# Design review: an antibody Fv against a bacterial DUF2283 domain-containing protein

Target sequence: MKFTYDPEADAAYFRLSKTRPQAAVEVREGVILHVTEHDKIVGIEILDAKSRLPIPALMKSPVADGAHSH

Starting design: VH: QVQLQQSGPRLVRPSQTLSLTCAISGDSISGSIVFWSWIRQSPSRGLEWLGRTLVFLLRTNDYAVSVKSRITVNPDTSRNQFTLQLNSVTPEDTALYYCARIESSSSGGVSEYFQYWGQGTLVTVSS VL: QSALTQPASVSGSPGQSITISCTGTSSDVRRRNYINWYQQHPDKAPKVLLYEDSKRASGVSSRFSGSKSGNTASLTISGLQAEDQADYHCSSYPSVTNHVFGGGTKLTVL

Backbone model:
Amino acid sequence: MKFTYDPEADAAYFRLSKTRPQAAVEVREGVILHVTEHDKIVGIEILDAKSRLPIPALMKSPVADGAHSH
Amino acid sequence: QVQLQQSGPRLVRPSQTLSLTCAISGDSISGSIVFWSWIRQSPSRGLEWLGRTLVFLLRTNDYAVSVKSRITVNPDTSRNQFTLQLNSVTPEDTALYYCARIESSSSGGVSEYFQYWGQGTLVTVSS
Amino acid sequence: QSALTQPASVSGSPGQSITISCTGTSSDVRRRNYINWYQQHPDKAPKVLLYEDSKRASGVSSRFSGSKSGNTASLTISGLQAEDQADYHCSSYPSVTNHVFGGGTKLTVL
């Protein structure tokens, strides 16, 4: 799992798989599932992320290529 | 090939409920994480999105603010269809009504566009 | 609800290029700033031409191209043909309760 943050968009992304998503579906305001054709969830995108997530702590987490934890 | 077939009354009296059905073939309403929508078109307002439904885990519905107090969109998985109900209609609800399915692609952002459309149903609201 | 402004009409002669603009009153920096374009012939449902500002939908001619600069998107039709005479709508998705369409542009092929 890999975490990234885009400060210009204020968007956070949790990559759950290396498989490329086929679609992005906003299931709740600011909560977007990135899915494959067979509805496998490969990513979760959070908008307005500064107000919803501990961005500084997430950015400081130790990361071994694609690993991300709290 | 995904196809959407609309049905329902074409004349509705003021204060009554407008009810339309969209039957789906070539896809399943519960088979994908995808929204199914209603859109209407009139000369005065152009194309106007009304609302959508998603059948995934718990049903999710989103409605346009302008109609939120009067609209319901219901999926029917056993019949592979979804319905529009618009309560308390007035002549200003006279429009050409479409059902539509989102096609999404993801390359780093949210992109939603309406790839599949029903044939349209002209609904007249008059006394 | 955000507004998208389009010219009411445009015209062109066969073989020429025309451009239709779509101007928003705000941009959505939260990754919902894409513009889609639809073609609608009389008595027909809209048909998507472009999505994500410039990507062509399946089966759409390369004569249709799109761009966006600032808060203005453009649809360009090159090599104009009689069958291009139709209404053209832009759209955007600023929130889960707000799918917005422009007012539409009637293209007349002279």
């Amino acid at each position: 799992m890999k975490f990234t943050y885009d400060p210009e968009a204020d968007a956070a992304y949790f990559r759950l798989s290396k498989t490329r998503p086929q679609a992005a579906v906003e299931v709740r305001e600011g909560v977007i599932l990135h899915v494959t054709e067979h509805d496998k969830i490969v990513g979760i995108e959070i908008l307005d992320a500064k107000s919803r997530l501990p961005i500084p702590a997430l950015m400081k987490s130790p990361v071994a290529d694609g690993a991300h934890s709290h | 090939q995904v196809q959407l077939q609309q049905s329902g009354p074409r004349l509705v009296r003021p204060s009554q409920t407008l009810s339309l059905t969209c039957a789906i073939s070539g896809d399943s309403i519960s088979g994908s994480i995808v929204f199914w929508s209603w859109i209407r078109q009139s000369p005065s307002r152009g194309l106007e999105w009304l609302g959508r439904t998603l059948v995934f885990l718990l049903r999710t519905n989103d409605y346009a603010v302008s109609v939120k107090s009067r609209i319901t969109v219901n999926p029917d998985t056993s019949r592979n269809q979804f319905t529009l109900q618009l309560n308390s209609v007035t002549p200003e609800d006279t429009a050409l009504y479409y059902c539509a399915r989102i096609e999404s692609s993801s390359s780093g952002g949210v992109s939603e566009y309406f790839q599949y459309w029903g044939q349209g149903t002209l609904v007249t609201v008059s006394s | 609800q955000s507004a998208l402004t389009q010219p009411a009409s445009v015209s062109g002669s066969p073989g020429q290029s025309i451009t239709i603009s779509c101007t928003g009153t705000s941009s959505d920096v939260r990754r919902r700033n894409y513009i889609n374009w639809y073609q609608q012939h009389p008595d027909k449902a809209p048909k998507v031409l472009l999505y994500e500002d410039s990507k062509r939908a399946s089966g759409v001619s390369s004569r249709f191209s799109g761009s966006k600069s600032g808060n203005t998107a453009s649809l360009t039709i090159s090599g104009l043909q009689a069958e291009d005479q139709a209404d053209y709508h832009c759209s955007s998705y600023p929130s889960v309760t707000n799918h917005v369409f422009g007012g539409g542009t009637k293209l007349t092929v002279l």

All structures and effects here came from comparing computer predictions of the interface, and none was measured.

## Heavy CDR-H2 and the light-chain loops

The first mutant carried heavy L58F (numbering is sequential along each chain), at a CDR-H2 leucine with no stable contact with the target. Swapping in phenylalanine was predicted to leave an about equally good binder. The ring found no partner either, which probably explained the result, although light R31 gained a salt bridge to target E26 and contact with target L47. The starting design remained the running best.

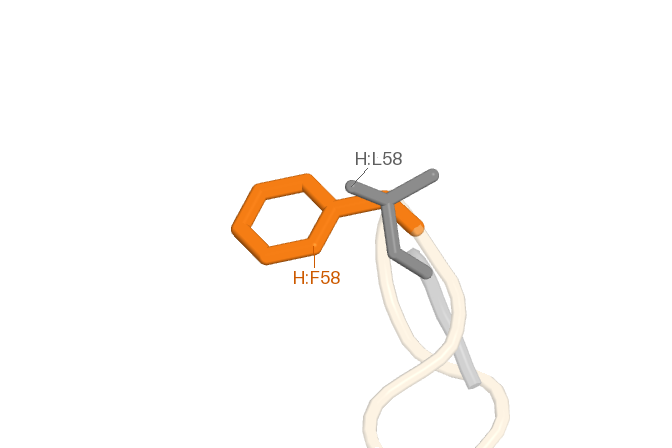
Heavy L58F, with the old side chain in gray and the new in orange; target residues, otherwise blue, were too distant to draw. Dashes in these pictures mark polar contacts in a single prediction; only those that persist from model to model count as bonds in the text.

Heavy R52H replaced an arginine that hydrogen-bonded to the backbone of target E26. The swap made predicted binding little different. The shorter histidine did not reach the target, light Y93 lost its hold on target E26, and heavy S106 left target P21. These contacts seemed dispensable in this setting.

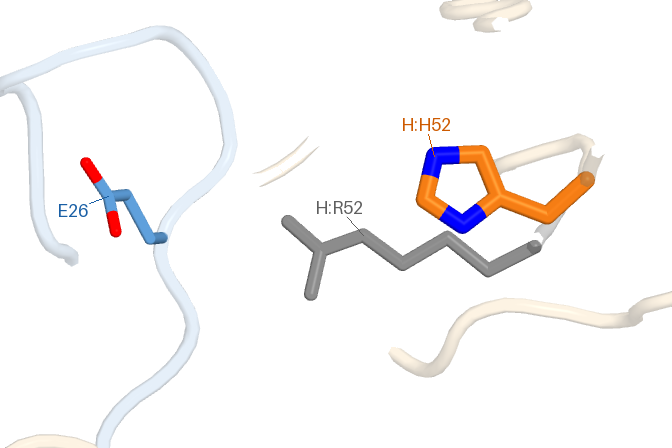
Heavy R52H beside target E26.

Light R32L removed a CDR-L1 arginine that formed salt bridges with target E26 and E29. When leucine was put in, modelled affinity held. It made no lasting contact, but neighboring light R31 paired with target E26 and may have covered for the lost charge. Heavy I33 also gave up its backbone hydrogen bond to target D39 while gaining contact with target I41.

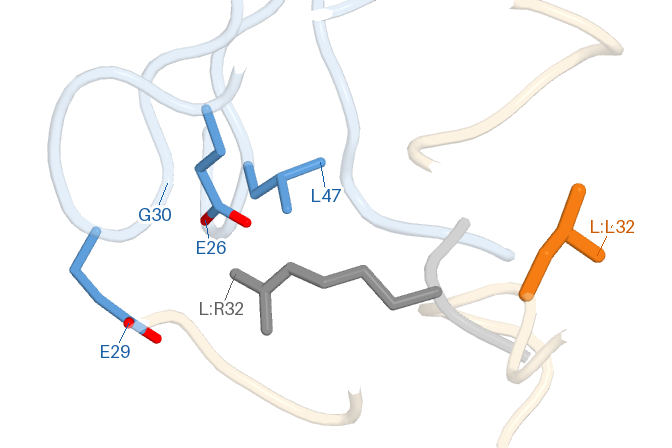
Light R32L with target E26, E29, G30 and L47.

Next came light P94V, at a CDR-L3 proline that did not engage the target. Relative to the running best, predicted affinity was raised greatly. Valine did not engage it either. Light R31 gained a salt bridge to target E26, while light Y93 lost its packing on that residue and light V96 its backbone bond to target E29. These shifts hardly explained so large a gain; removing proline's backbone constraint may have let the loop settle differently. This mutant became the running best.

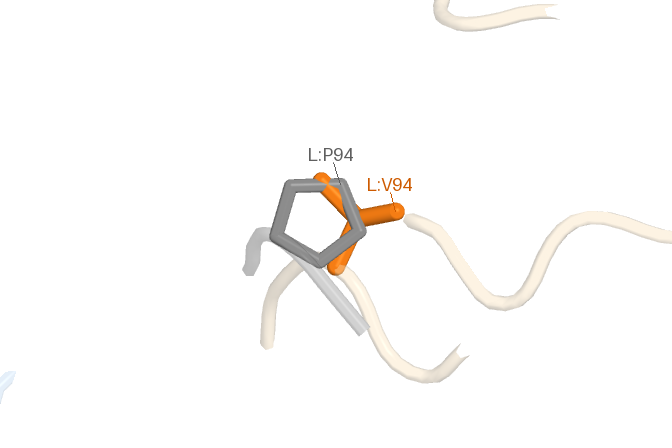
Light P94V, with no target residue near enough to show.

Light V94E and V96P changed the new valine, which had no target partner, and another that lay against target E26 and E29. Modelling the pair suggested essentially unchanged binding. Light E94 stayed clear of the target, and light P96 kept both contacts. Position 94 therefore seemed not to need valine in particular, and compact proline appeared an adequate substitute at 96.

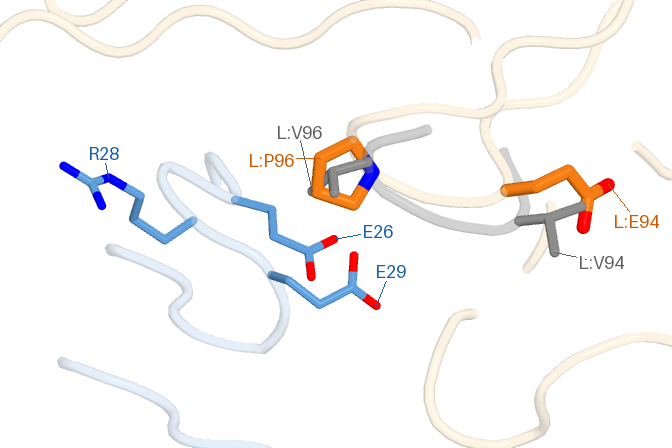
Light V96P and V94E with target E26, R28 and E29.

Heavy S106R was paired with light R31Q. The CDR-H3 serine had rested on target A23 and A24, while the arginine formed salt bridges with target E26 and E29 and touched L47. With these swaps, the modelled interaction was undermined. Heavy R106 packed against target P21 and A23, but light Q31 had no stable contact. Losing a positive charge beside two glutamates was the likelier cause, though neither swap was tested alone.

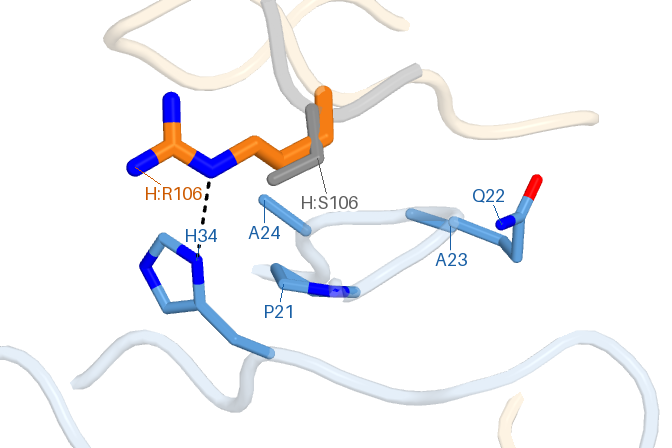
Heavy S106R with target P21, Q22, A23, A24 and H34.

Light R30Y and V96Q came together. The arginine had paired with target D48 and touched A9 and L47, and the valine lay on target E26 and E29. Swapping in both left a weaker predicted binder. Light Q96 contacted target R28 and E29, hydrogen-bonding to the latter's backbone, but light Y30 disengaged and light R31 lost its bridge to target E29. The new hydrogen bond probably could not repay the lost charge pairs.

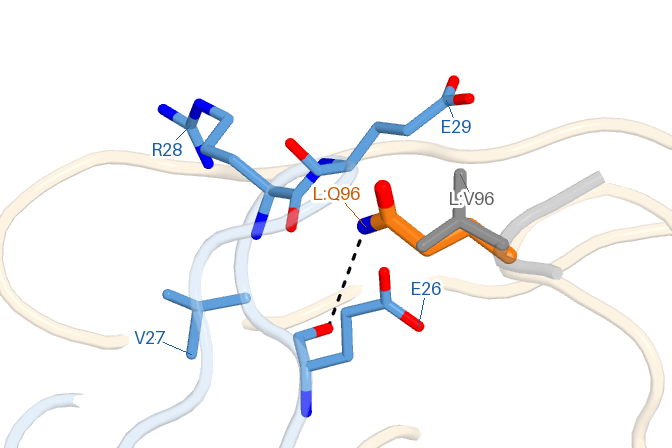
Light V96Q with target E26, V27, R28 and E29.

## The heavy-chain loops around target V27 and D39

Heavy S32I and L54F enlarged a serine that grazed target D39 and a leucine that sat on target V27. The pair made computed binding weaker. Heavy I32 reached target V35, D39 and I41, and heavy F54 stayed on V27, but heavy I33 lost both its packing and its backbone bond with target D39. The added bulk may have displaced a neighbor whose fit was worth more than the new contacts.

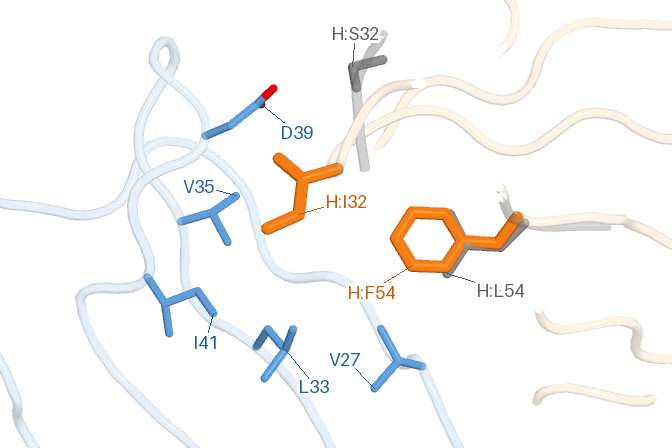
Heavy S32I and L54F with target V27, L33, V35, D39 and I41.

Heavy L54V shortened that same leucine on target V27, while light R31H replaced the arginine touching target E26, E29 and L47. When both were put in, predicted affinity fell. Heavy V54 no longer reached the target. Light H31 packed against target E26 and hydrogen-bonded to it, but formed no salt bridge. Being shorter and mostly uncharged, histidine was probably a poor substitute for arginine, although the lost heavy-chain contact could have contributed.

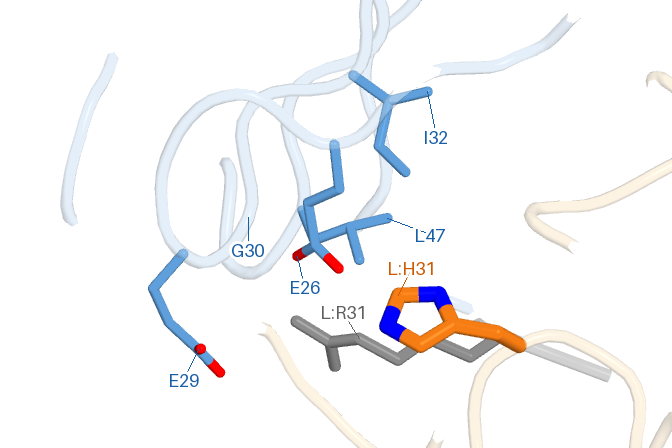
Light R31H with target E26, E29, G30, I32 and L47.

Another mutant combined heavy L54Y, again over target V27, with heavy F56Y, whose phenylalanine only brushed target L33 and I41. Relative to the running best, modelled affinity was lowered. Heavy Y54 covered target V25 and V27, and heavy Y56 lay on target D39 and bonded to its backbone. Heavy I33, however, moved from target V25 and D39 to A23 and E37. As with phenylalanine, a ring at heavy 54 may have crowded CDR-H1 out of place.

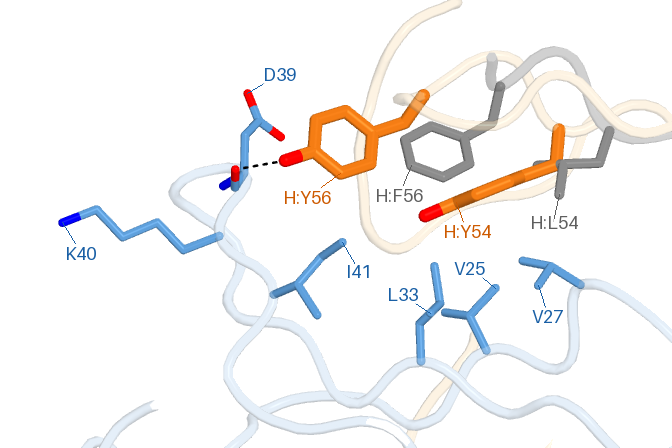
Heavy F56Y and L54Y with target V25, V27, L33, D39, K40 and I41.

Heavy L54I and S106Y altered the leucine on target V27 and the serine on target A23 and A24. Modelling them suggested about the same binding. Heavy I54 lost V27, whereas heavy Y106 spread across target P21 through A24 and H34, adding a backbone-to-backbone hydrogen bond with Q22. A gain may have offset a loss, or neither mattered much; the wider footprint brought no net benefit.

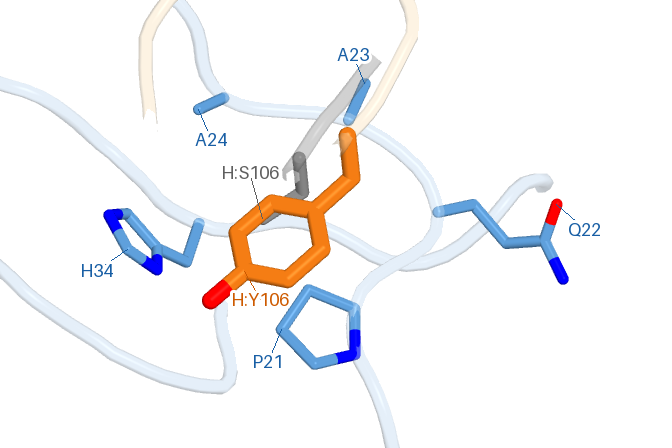
Heavy S106Y with target P21, Q22, A23, A24 and H34.

## The light chain around target A9, E26 and E29

Light V29T and V94E replaced a valine touching target A9 and one with no regular target contact. The predicted interaction was largely undisturbed by these swaps. Neither new residue engaged the target, and light Y93 regained its packing on target E26. The small hydrophobic contact from light 29 appeared expendable, and light 94 again accepted glutamate.

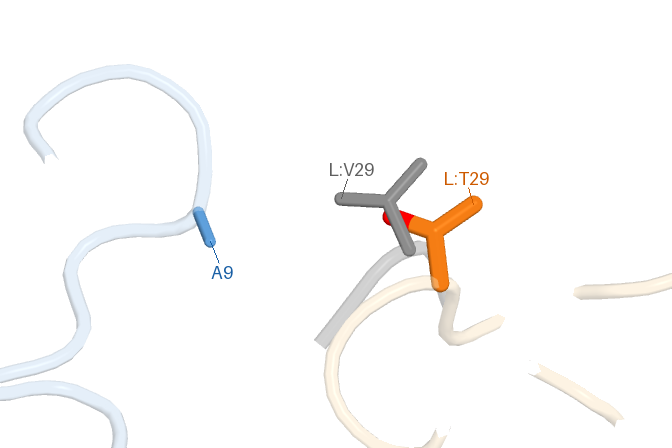
Light V29T beside target A9.

Light R31N and V96K changed two residues facing target E26 and E29: the arginine that bridged them and touched target L47, and the valine that lay against them. Swapping in both was predicted to leave a far weaker binder. No reliable bound arrangement emerged, so new contacts could not be assigned. Loss of the arginine was a plausible cause, in line with the glutamine and histidine mutants, but the lysine could have done harm of its own.

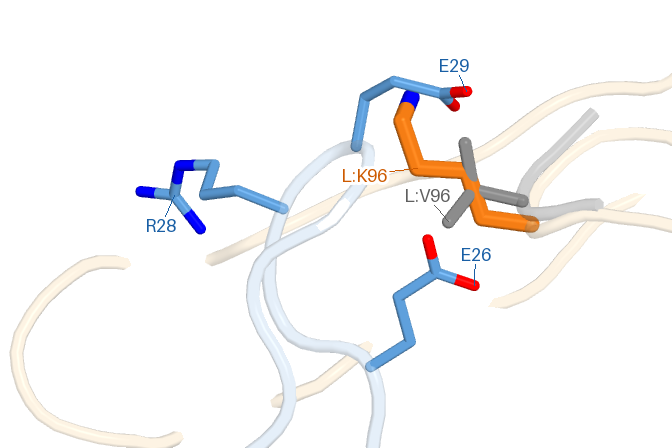
Light V96K with target E26, R28 and E29.

## The heavy chain along the target's strands and D39 loop

Heavy G31H added a side chain at a CDR-H1 glycine that only skimmed target D39. It made predicted binding no different to speak of. Histidine remained just as marginal, while heavy F56 gained contact with target D39 and heavy L58 with target V27. The position probably lay too near the rim for its side chain to count.

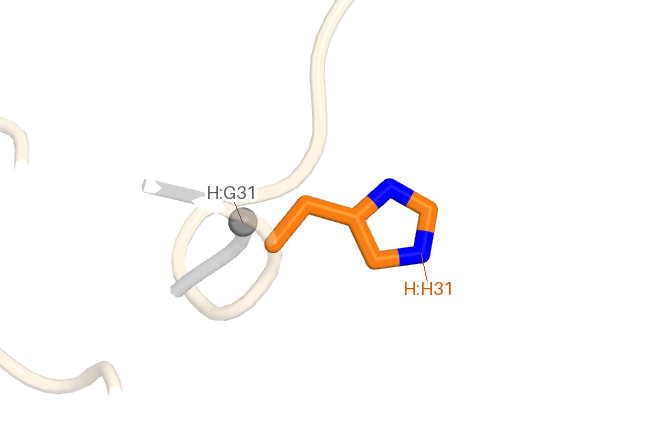
Heavy G31H, with no target residue close enough to draw.

Heavy I33L was combined with heavy F56Y. The isoleucine had packed against target V25 and D39, with a backbone bond to D39, and the phenylalanine had grazed target L33 and I41. When both were put in, predicted affinity rose. Heavy L33 kept the old contacts and added target L33 and V35, while heavy Y56 settled against target D39. Leucine's different branching may have suited the hydrophobic strand surface without dislodging the loop, though the credit could not be divided between the swaps. This mutant became the running best.

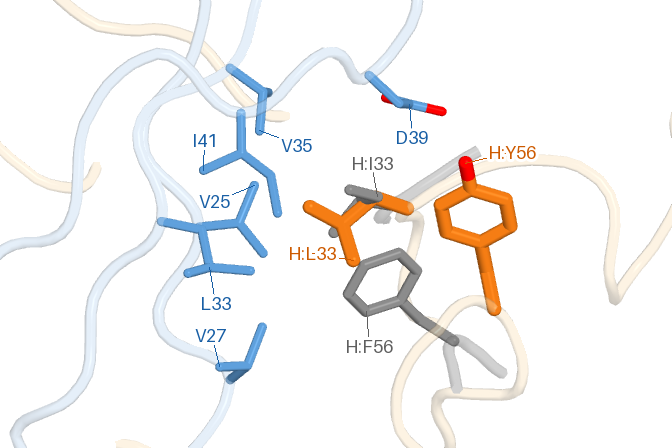
Heavy I33L and F56Y with target V25, V27, L33, V35, D39 and I41.

Heavy E112M and light R30W followed. The CDR-H3 glutamate had scarcely met target V25 and E26, and the arginine touched target A9 and paired with D48. Against the running best, computed affinity was lowered. Heavy M112 packed against V25 and E26, but light W30 found no partner, and light R31 lost target E26, E29 and L47. As with tyrosine, an aromatic residue at light 30 seemed to unsettle the neighboring salt bridges, although methionine beside target E26 might also have interfered.

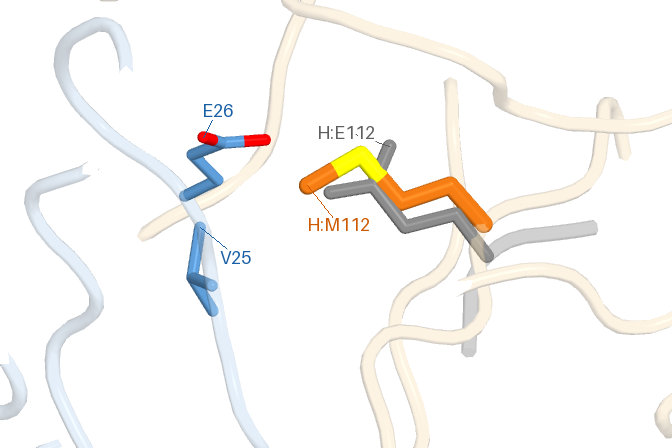
Heavy E112M with target V25 and E26.

Heavy R52F and Y56H replaced the arginine bonded to the backbone of target E26 and the tyrosine lying on target D39. Owing to these swaps, the modelled interaction was severely undermined. Heavy F52 had no stable contact. Heavy H56 touched and hydrogen-bonded to D39, but heavy L33 left target V25 and D39 for A23. Since heavy R52H had shed the same E26 bond at little cost, displacement of CDR-H1 was the likelier explanation, and either swap could have caused it.

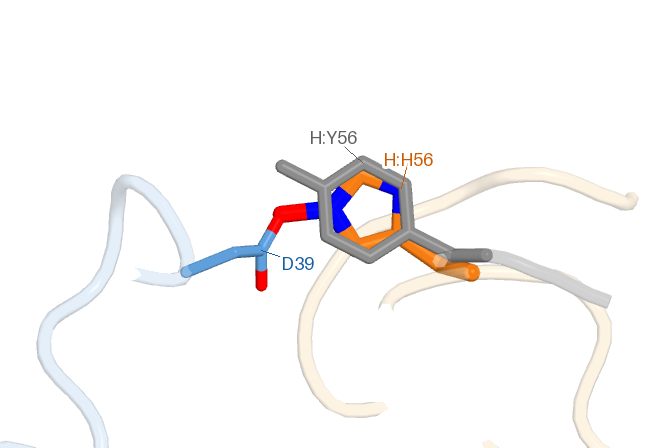
Heavy Y56H beside target D39, with the old binder overlaid on the new pose.

Heavy L58F and R59P changed a leucine that by now rested on target V27 and an arginine that just reached target R28. Modelling the pair suggested better binding. Heavy F58 covered target V27, L33 and I41, and both new residues formed backbone hydrogen bonds with target R28. Heavy L33 lost target V35, and heavy T60 its hydrogen bond to R28. Heavy L58F alone had done little in the starting design, so any benefit from the ring probably depended on the proline or on earlier swaps. Proline may have shaped the loop while removing a like charge near target R28. This mutant became the running best.

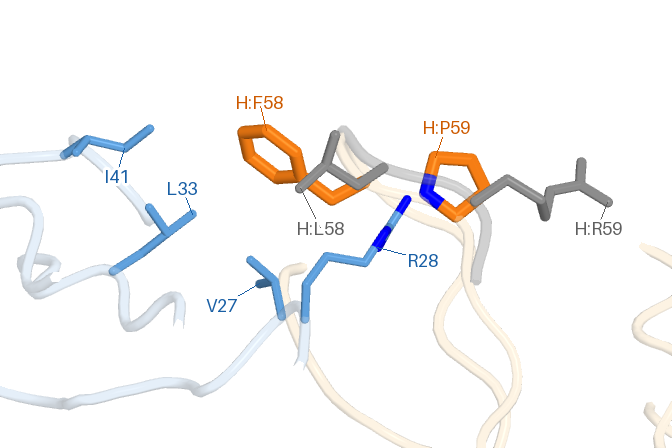
Heavy L58F and R59P with target V27, R28, L33 and I41.

## The whole interface

The best design overall carried light P94V and heavy I33L, F56Y, L58F and R59P. It was predicted to bind far better than the start, with moderate confidence in the modelled interface.

Final design: VH: QVQLQQSGPRLVRPSQTLSLTCAISGDSISGSLVFWSWIRQSPSRGLEWLGRTLVYLFPTNDYAVSVKSRITVNPDTSRNQFTLQLNSVTPEDTALYYCARIESSSSGGVSEYFQYWGQGTLVTVSS VL: QSALTQPASVSGSPGQSITISCTGTSSDVRRRNYINWYQQHPDKAPKVLLYEDSKRASGVSSRFSGSKSGNTASLTISGLQAEDQADYHCSSYVSVTNHVFGGGTKLTVL

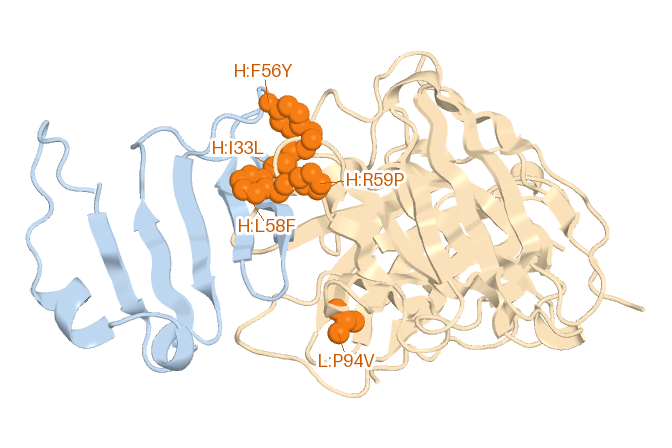
The final complex, with the target in pale blue, the binder in pale orange and side chains that differ from the start as orange spheres.

On the light chain, the predictions favored positive charge facing the target's acidic residues: light R30 at target D48, and light R31 at target E26 and E29. Every mutant replacing either arginine fared worse, though each carried a second swap. Light Y93 and a compact residue at light 96 supported this patch, and light 94 seemed best without proline despite not touching the target.

On the heavy chain, they favored hydrophobic packing combined with backbone hydrogen bonds. That meant leucine at 33 against target V25 and D39, tyrosine at 56 against D39, and phenylalanine at 58 over target V27, L33 and I41, with proline at 59 bonding to target R28. Heavy F35, R52, L54, S106 and V110 provided further contact along the strands.

The predictions argued against neutral replacements for light R30 or R31, aromatic rings at heavy 54, the heavy R52F and Y56H pair, and swaps that pulled heavy 33 entirely off target D39. Extra contacts were worthwhile only when that seating and the light-chain salt bridges survived.